The target was a protein-disulfide isomerase from Rhodospirillales, or possibly one domain of it.

Target sequence: MVNRPHLVYFADPMCSWCWGFAPVIKAIRAEFADRLPIRLVLGGLRPGTTKPMDGAAKAGMRSHWDHVHTASGQMFDHKFFDRPVFIYDTEPACRAVVLARRDSMDLALDMLDAVHHAFYAENQDVTSTAVLAKIYASIDGDEAMFRNIFSDPELIAETRQDFYISQQTGVTGFPTLIAGTGADAAFSLVTQGYQGPQKILPALTTWWQRTEAEAVSP

Its site combined a strand, several helices and the loops between them, and the starting design was a 65-residue minibinder.

Starting sequence: LLKGKDFFLDDKEQKFKEESDKLMKKLRKKLKEEGIDDMDIDFIVDDVRYKLYKENGMDSYPASI

A model of the two together, with the target as the first chain:
Amino acid sequence: MVNRPHLVYFADPMCSWCWGFAPVIKAIRAEFADRLPIRLVLGGLRPGTTKPMDGAAKAGMRSHWDHVHTASGQMFDHKFFDRPVFIYDTEPACRAVVLARRDSMDLALDMLDAVHHAFYAENQDVTSTAVLAKIYASIDGDEAMFRNIFSDPELIAETRQDFYISQQTGVTGFPTLIAGTGADAAFSLVTQGYQGPQKILPALTTWWQRTEAEAVSP
Amino acid sequence: LLKGKDFFLDDKEQKFKEESDKLMKKLRKKLKEEGIDDMDIDFIVDDVRYKLYKENGMDSYPASI
Repeated sequence: MVNRPHLVYFADPMCSWCWGFAPVIKAIRAEFADRLPIRLVLGGLRPGTTKPMDGAAKAGMRSHWDHVHTASGQMFDHKFFDRPVFIYDTEPACRAVVLARRDSMDLALDMLDAVHHAFYAENQDVTSTAVLAKIYASIDGDEAMFRNIFSDPELIAETRQDFYISQQTGVTGFPTLIAGTGADAAFSLVTQGYQGPQKILPALTTWWQRTEAEAVSP
Repeated sequence: LLKGKDFFLDDKEQKFKEESDKLMKKLRKKLKEEGIDDMDIDFIVDDVRYKLYKENGMDSYPASI
């Protein structure tokens, strides 16, 4: 339990609206830094999927990516849809971010952003351990250690615990951002879904200032 | 644990969101009963929800599956 104002960000590395939301998270981190720390929880959009995408799923996803681009400006490499077979299993990328979290929450957030970019902007297969290891190295992670522990049962269990926390919190989709004062166990819903930085940053600033004023006032 | 409406939805928008969520749950159930694959269901539901939000002038975008 965090005893001060903080955010909890429920996200998935292979969620397109989370890619759209990545600049907002970056802006929050830049504006608030340690004054409003972010706890990242990996939601598990569709972990353990084994069935390849069919043509209907690809068409739906392409339309979905266009909506995210229009709203957020984030770029997508549509050559993804030329892949003849792709199994959209979101667990390995989630696990990679949880592995980074063992080092620090800042590294977890950096890893989330790097995986988003690799998948959506660069058409890299982020379900592949080898690809994820290289991404981890690109943010100054220890690639050999990553490869050595990625299959550890304790890491897999920690990742599944994140999925459970998301479900028990009542999160029904991603991105979801909630704010806690630290004075109790209650959280305010900042957004359930995409909102741009022009709305999020001022609203969080107002909430943060009010929350800090109440904490100082006896 | 979660309380209240999100920072950006007024009371009308919050009611719309709640009714939309109920409708999507029903649609999801119907598609599953028809034997449609889970991933196809996810994209159908998201597309319908996105269109409903747009048609009703919502400022926000719904959370993705």

The binder's N-terminal loop ran along target strand S188–Q192, its second helix lay against the target's R46–H67 region, and its C-terminal loop reached target W17, F174 and Y194. All structures and outcomes here came from prediction, not from an assay. Each candidate was made from the best design so far, the incumbent, and its changes were kept only if it ranked higher.

## Candidate 1: D42E/Y61D

The D42E/Y61D variant was expected to bind more weakly than the starting design. In helix 2, glutamate kept the charge of D42 but lost its salt bridge to target R46. In the C-terminal loop, D61 retained contact with target W17 and the backbone hydrogen bond to Y194, but gave up packing against A71 and Y194. Either change could have been responsible.

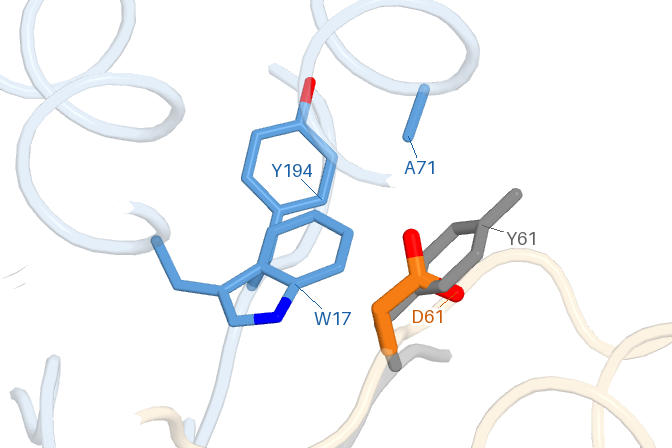
Y61D beside target W17, A71 and Y194, with the old side chain gray, the new one orange and target residues blue. Only one of the repeated predictions is pictured each time, with dashes for its possible hydrogen bonds; only those that persist from model to model count as bonds in the text.

## Candidate 2: D40N/I65V

The predicted effect of D40N/I65V on binding was positive, and both changes were kept. D40 in helix 2 had sat near another negative charge, target D54. Neutral asparagine hydrogen-bonded to that residue and packed against target A57. Terminal residue 65 only grazed the target in either form, so relief of repulsion seemed the likelier cause.

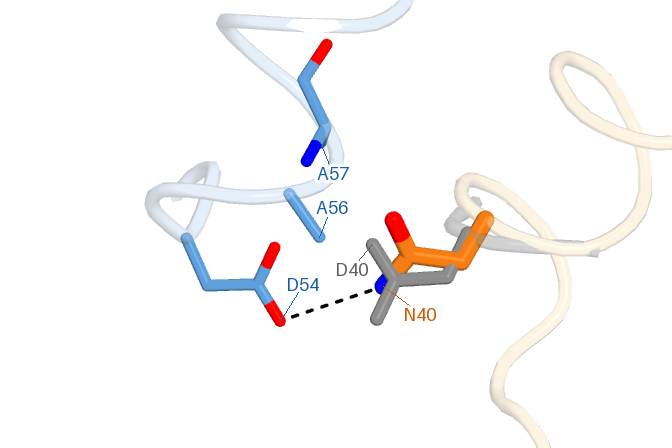
D40N with target D54, A56 and A57.

## Candidate 3: L2E/Y61F

Once L2E/Y61F was made, the modelled interaction was about as strong as before, and the incumbent stayed. F61 reproduced the tyrosine's contacts, suggesting that the hydroxyl added little. In the N-terminal loop, E2 gave up leucine's packing against target T169 and I178 at no evident cost.

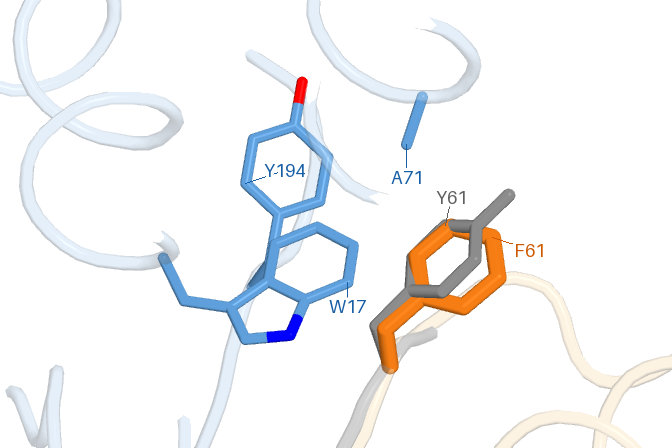
Y61F with target W17, A71 and Y194.

## Candidate 4: D37E/A63M

D37E/A63M was flagged for a predicted loss of affinity. Loop residue 37 traded proximity to target D54 for a seemingly favorable salt bridge with K51. In the C-terminal loop, M63 reached target T172 and G193 but left F174, and binder Y61 lost its backbone bond to target Y194. Methionine may have been too bulky to let that loop settle.

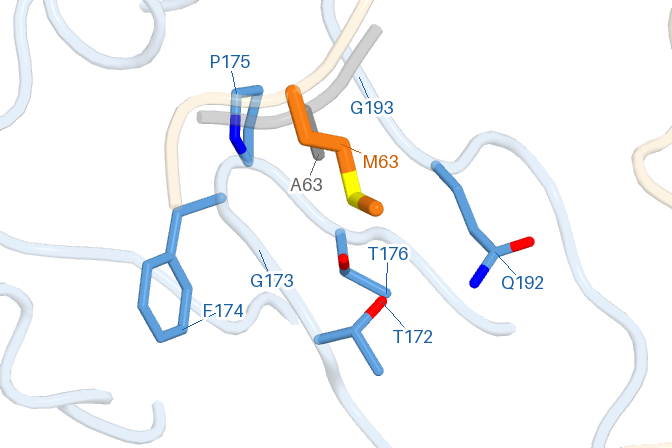
A63M with target T172–T176, Q192 and G193.

## Candidate 5: D6E/F7M

The D6E/F7M variant was expected to bind more tightly, and it became the incumbent. In the N-terminal loop, the longer E6 lay along target L189–Q192 and added a hydrogen bond to T191. M7 kept the backbone bond to target L189 and nonpolar contacts with V190, A203 and W207. Glutamate's reach offered a plausible explanation, though neither change was tested alone.

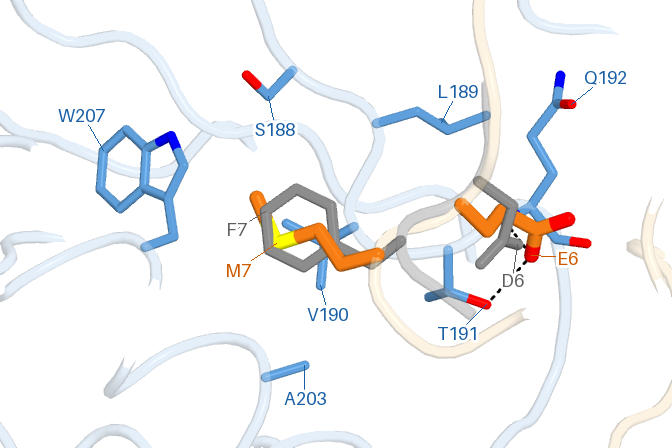
D6E and F7M with target S188–Q192, A203 and W207.

## Candidate 6: L1I/Y50L

The computed effect of L1I/Y50L on binding was negative. At the N-terminus, I1 only brushed target T169, against which leucine had packed. In helix 2, L50 still met target H67, as tyrosine had. An aromatic ring may have suited that histidine better, but the contacts did not clearly explain the loss.

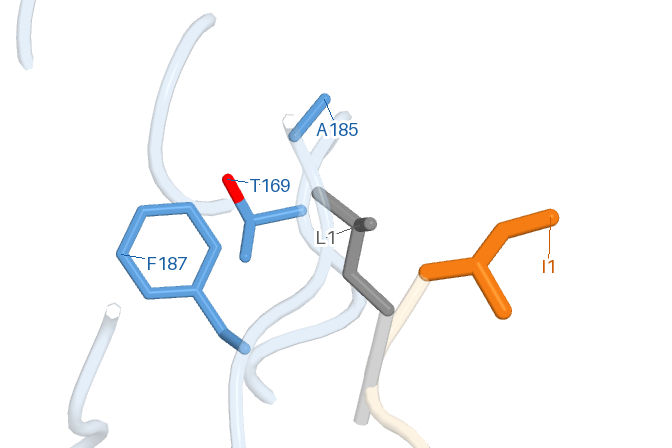
L1I with target T169, A185 and F187.

## Candidate 7: E6Q/Y61T

With E6Q/Y61T in place, the predicted interaction was undermined. Q6 preserved glutamate's hydrogen bonds and most of its packing. T61, however, lost the packing against target W17, A71 and Y194, along with the backbone bond to Y194. The β-branched threonine was therefore the stronger suspect, perhaps because it disfavored the loop's bound shape.

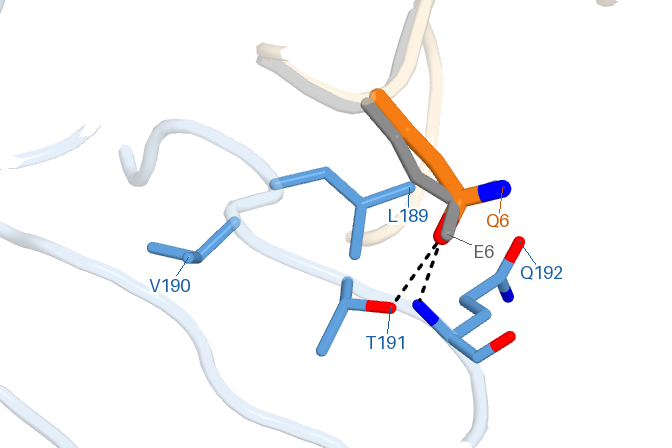
E6Q with target L189–Q192.

## Candidate 8: K54V/S64D

K54V/S64D was flagged as making little difference to predicted affinity and was not kept. Residue 54 in helix 2 lost only a glancing contact with target T70. In the C-terminal loop, D64 kept the backbone bond to target F174 and added hydrogen bonds to S16, H64 and the W17 backbone. The cost of stripping water from a carboxylate, or bonds lost at target T191 and Q192, may have offset these.

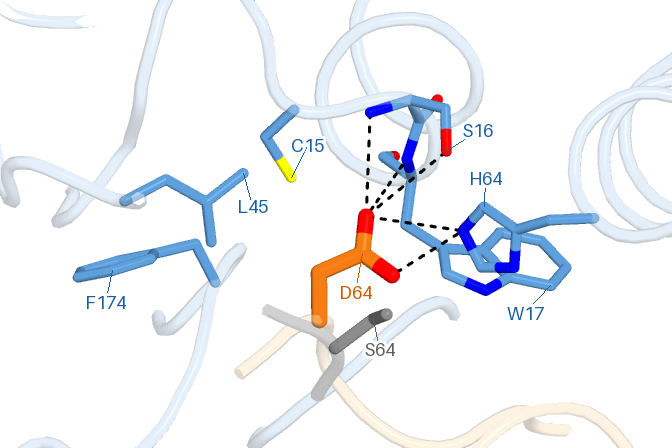
S64D with target C15, S16, W17, L45, H64 and F174.

## Candidate 9: D47L/D59Y

The D47L/D59Y variant was expected to bind far more weakly, and it could not be placed reliably on the target. In the incumbent, D47 in helix 2 had touched target H67, while loop residue D59 had formed a salt bridge with target K199 and a hydrogen bond with Q195. Losing those polar interactions plausibly hurt, but the two changes could not be separated.

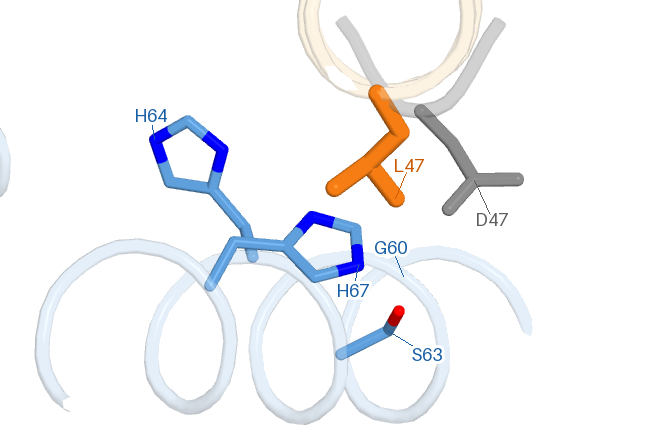
D47L laid onto the incumbent's pose, with target G60, S63, H64 and H67.

## Candidate 10: K17R/A63M

The effect of K17R/A63M on modelled binding was negative. In helix 1, arginine only skimmed target Q192, as lysine had. M63 again left target F174 and also lost alanine's backbone bond to Q192. A second setback with a different partner change strengthened the case for a small residue at binder position 63.

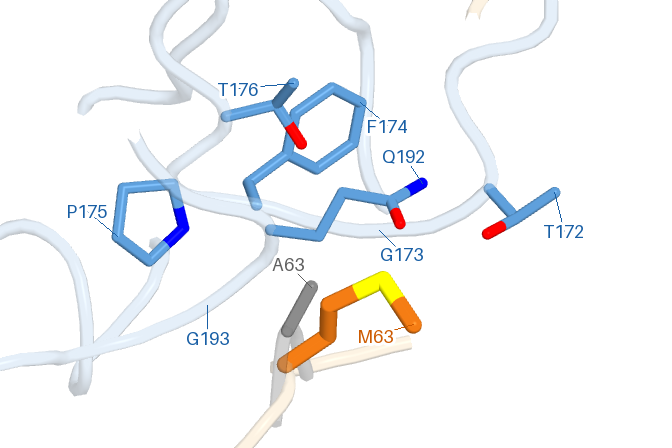
A63M beside target T172–T176, Q192 and G193.

## Candidate 11: L2Q/E13V

Once L2Q/E13V was made, the computed interaction weakened. Q2 abandoned leucine's packing against target T169–V171 and I178, and V13 in helix 1 lost a salt bridge to target K199. Because removing L2 had been tolerated in candidate 3, the salt bridge seemed the likelier cause, although contacts with target T191 and Q192 also loosened.

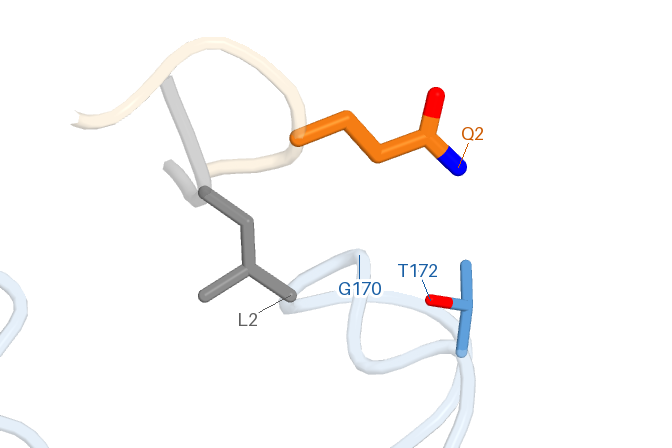
L2Q near target G170 and T172, with the old binder laid onto the new pose.

## Candidate 12: F8T/L23E/R49Q

F8T/L23E/R49Q was flagged for a predicted affinity gain, and all three changes went forward. In the N-terminal loop, T8 left target T191 but stayed against Q195 and I200, reached K199 and hydrogen-bonded to Q195. A small hydroxyl-bearing side chain may have suited this partly polar patch. Binder helix positions 23 and 49 had no persistent target contact before or after, but could have helped indirectly.

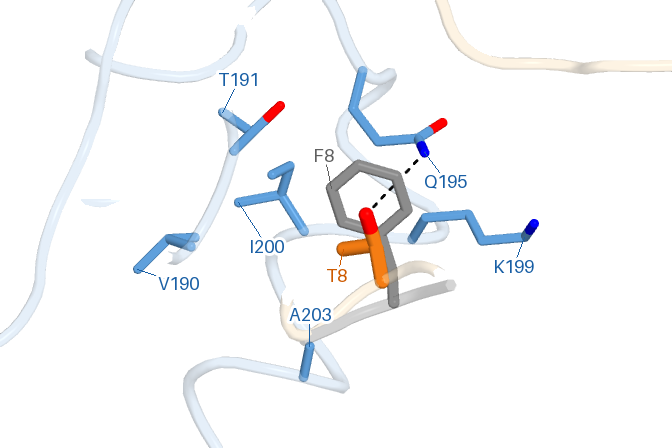
F8T with target V190, T191, Q195, K199, I200 and A203.

## Candidate 13: E13L/F43R/D46M

The E13L/F43R/D46M variant was expected to bind far more weakly, and no dependable complex emerged. In helix 2, F43 had covered target G60, M61 and H64, and D46 had hydrogen-bonded to that histidine. Binder E13 by then only grazed target K199. Putting a charge in the ring's place while removing the nearby hydrogen bond probably disrupted the helix's fit.

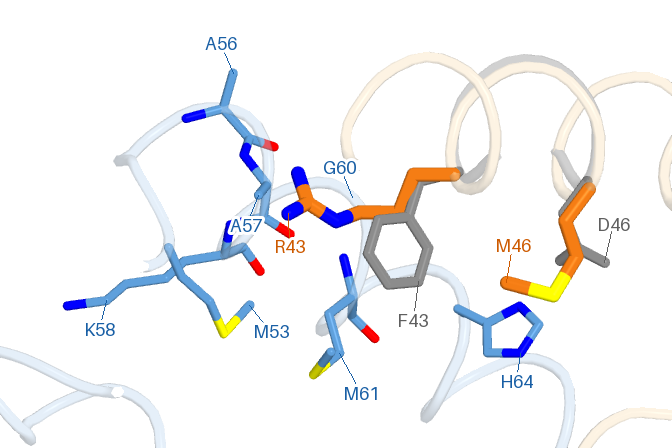
F43R and D46M laid onto the incumbent's pose, with target residues including A57, G60, M61 and H64.

## Candidate 14: K25E/Y61A

The predicted effect of K25E/Y61A was neutral, so the incumbent stood. Position 25 in helix 1 made no lasting target contact in either form. A61 lost packing against target A71 and Y194, yet kept the W17 contact and the backbone bond to Y194. The aromatic ring thus appeared dispensable, which raised suspicion of D42E in candidate 1 without clearing aspartate at position 61.

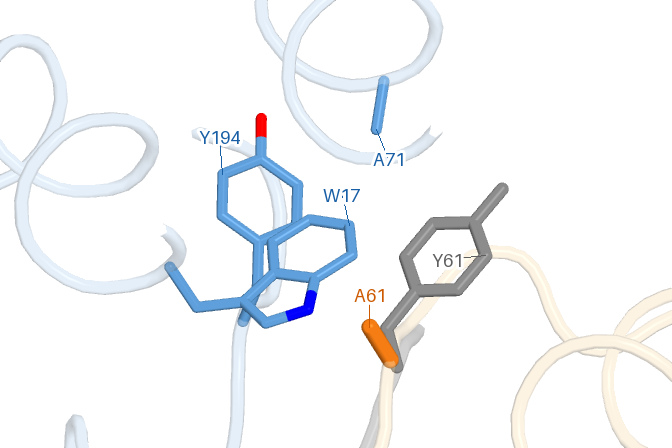
Y61A with target W17, A71 and Y194.

## Candidate 15: M39Y/N40I/Y61L

With M39Y/N40I/Y61L, the modelled interaction was undermined. In helix 2, M39 had nestled among target R46, M53, A57 and Y88, whereas the more rigid tyrosine met only A57. I40 could not make asparagine's hydrogen bonds to target D54 and A57. Since L61 retained the contacts of the tolerated alanine, the helix changes were the more probable cause.

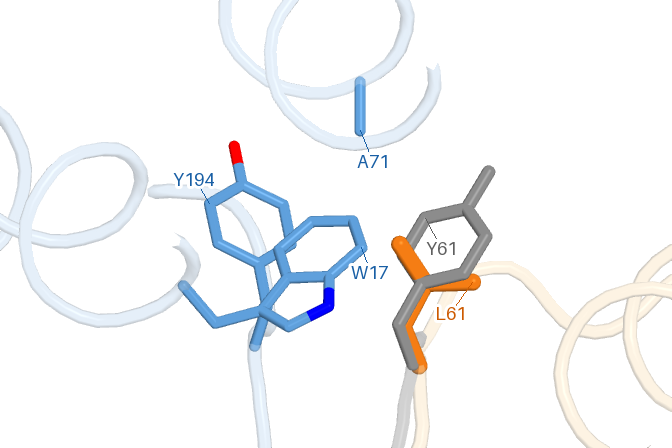
Y61L with target W17, A71 and Y194.

## Candidate 16: T8I/S64L

T8I/S64L was flagged for a computed loss of affinity. I8 left target Q195 for the nonpolar patch around V190, A203 and W207, and binder E6 lost its bond to the target Q192 backbone, suggesting that the N-terminal loop had slipped along the strand. L64 kept its backbone bond to target F174 and added packing against C15 and L45, so it looked less disruptive.

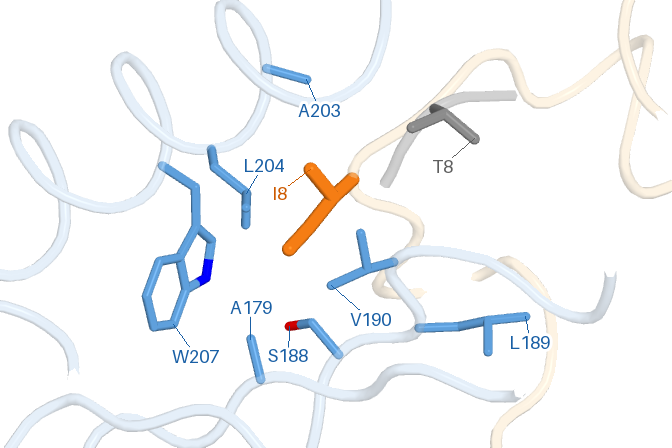
T8I near target S188–V190, A203, L204 and W207, with the old binder laid onto the new pose.

## Candidate 17: E6D/M7F

The E6D/M7F variant, which reversed candidate 5, was expected to bind more weakly than the incumbent. D6 kept the hydrogen bond to the target Q192 backbone but no longer packed against that residue. F7 spread onto more of the target, including S188 and L204, while binder T8 lost packing against target Q195 and K199. The ring may have gained its contacts at its neighbor's expense.

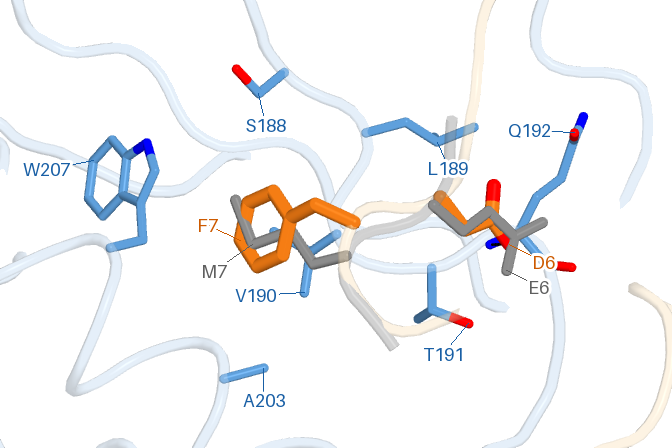
E6D and M7F with target S188–Q192, A203 and W207.

## Candidate 18: L1K/S64Y

The effect of L1K/S64Y on predicted binding was neutral, and neither change was kept. Binder residue 1 remained at the fringe of the interface. Y64 preserved the backbone bond to target F174, packed against C15, W17, L45 and H64, and hydrogen-bonded to R46. As with aspartate there, extra contacts brought no net benefit, for reasons that remained unclear.

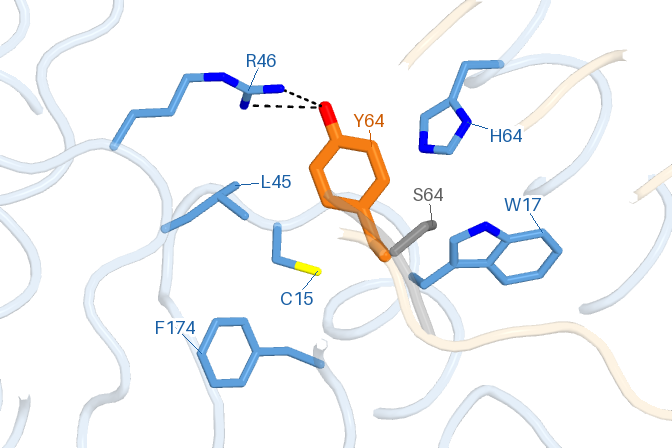
S64Y with target C15, W17, L45, R46, H64 and F174.

## The final design and the target's preferences

Candidate 12 was the best overall, with predicted binding far better than the start and a confidently modelled interface. It carried D6E/F7M/F8T/L23E/D40N/R49Q/I65V.

Final sequence: LLKGKEMTLDDKEQKFKEESDKEMKKLRKKLKEEGIDDMNIDFIVDDVQYKLYKENGMDSYPASV

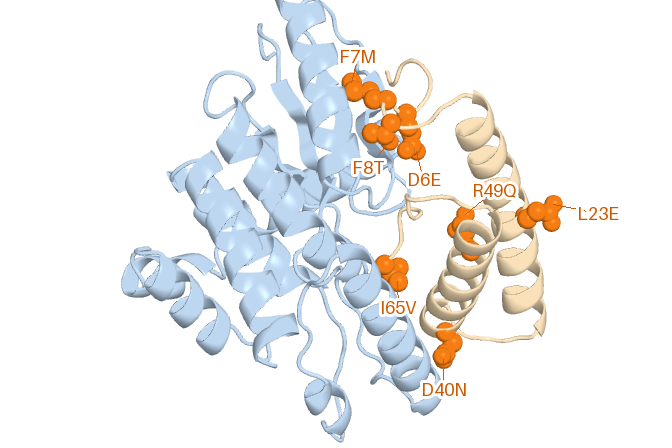
The final complex, with the target pale blue, the binder pale orange and side chains that differ from the start as orange spheres.

In the binder's N-terminal loop, the predictions favored a long polar side chain at 6 along target L189–Q192, a flexible nonpolar one at 7 against target V190 and W207, and a small hydrogen-bonding one at 8 beside target Q195. E6 with M7 had the firmest support, having been compared with the original pair in both directions. Designs with a hydrophobic residue at 8 fared worse.

In helix 2, they favored flexible methionine at 39, a neutral amide at 40 beside target D54, an aromatic ring at 43 over target G60 and M61, and aspartates at 42 and 46 facing target R46 and H64. The largest predicted losses came in the candidates that replaced binder F43 and D46, or D47 and D59, the latter a loop acid paired with target K199. Changes always came in groups, so these individual assignments remained inferences.

In the C-terminal loop, the predictions favored keeping alanine at 63 and the backbone bonds from binder 61 and 64 to target Y194 and F174. Position 61 accepted tyrosine, phenylalanine or alanine, while candidates carrying aspartate, threonine or leucine there ranked lower. Bulk at 63 appeared best avoided, and no candidate with a larger side chain at 64 improved predicted binding.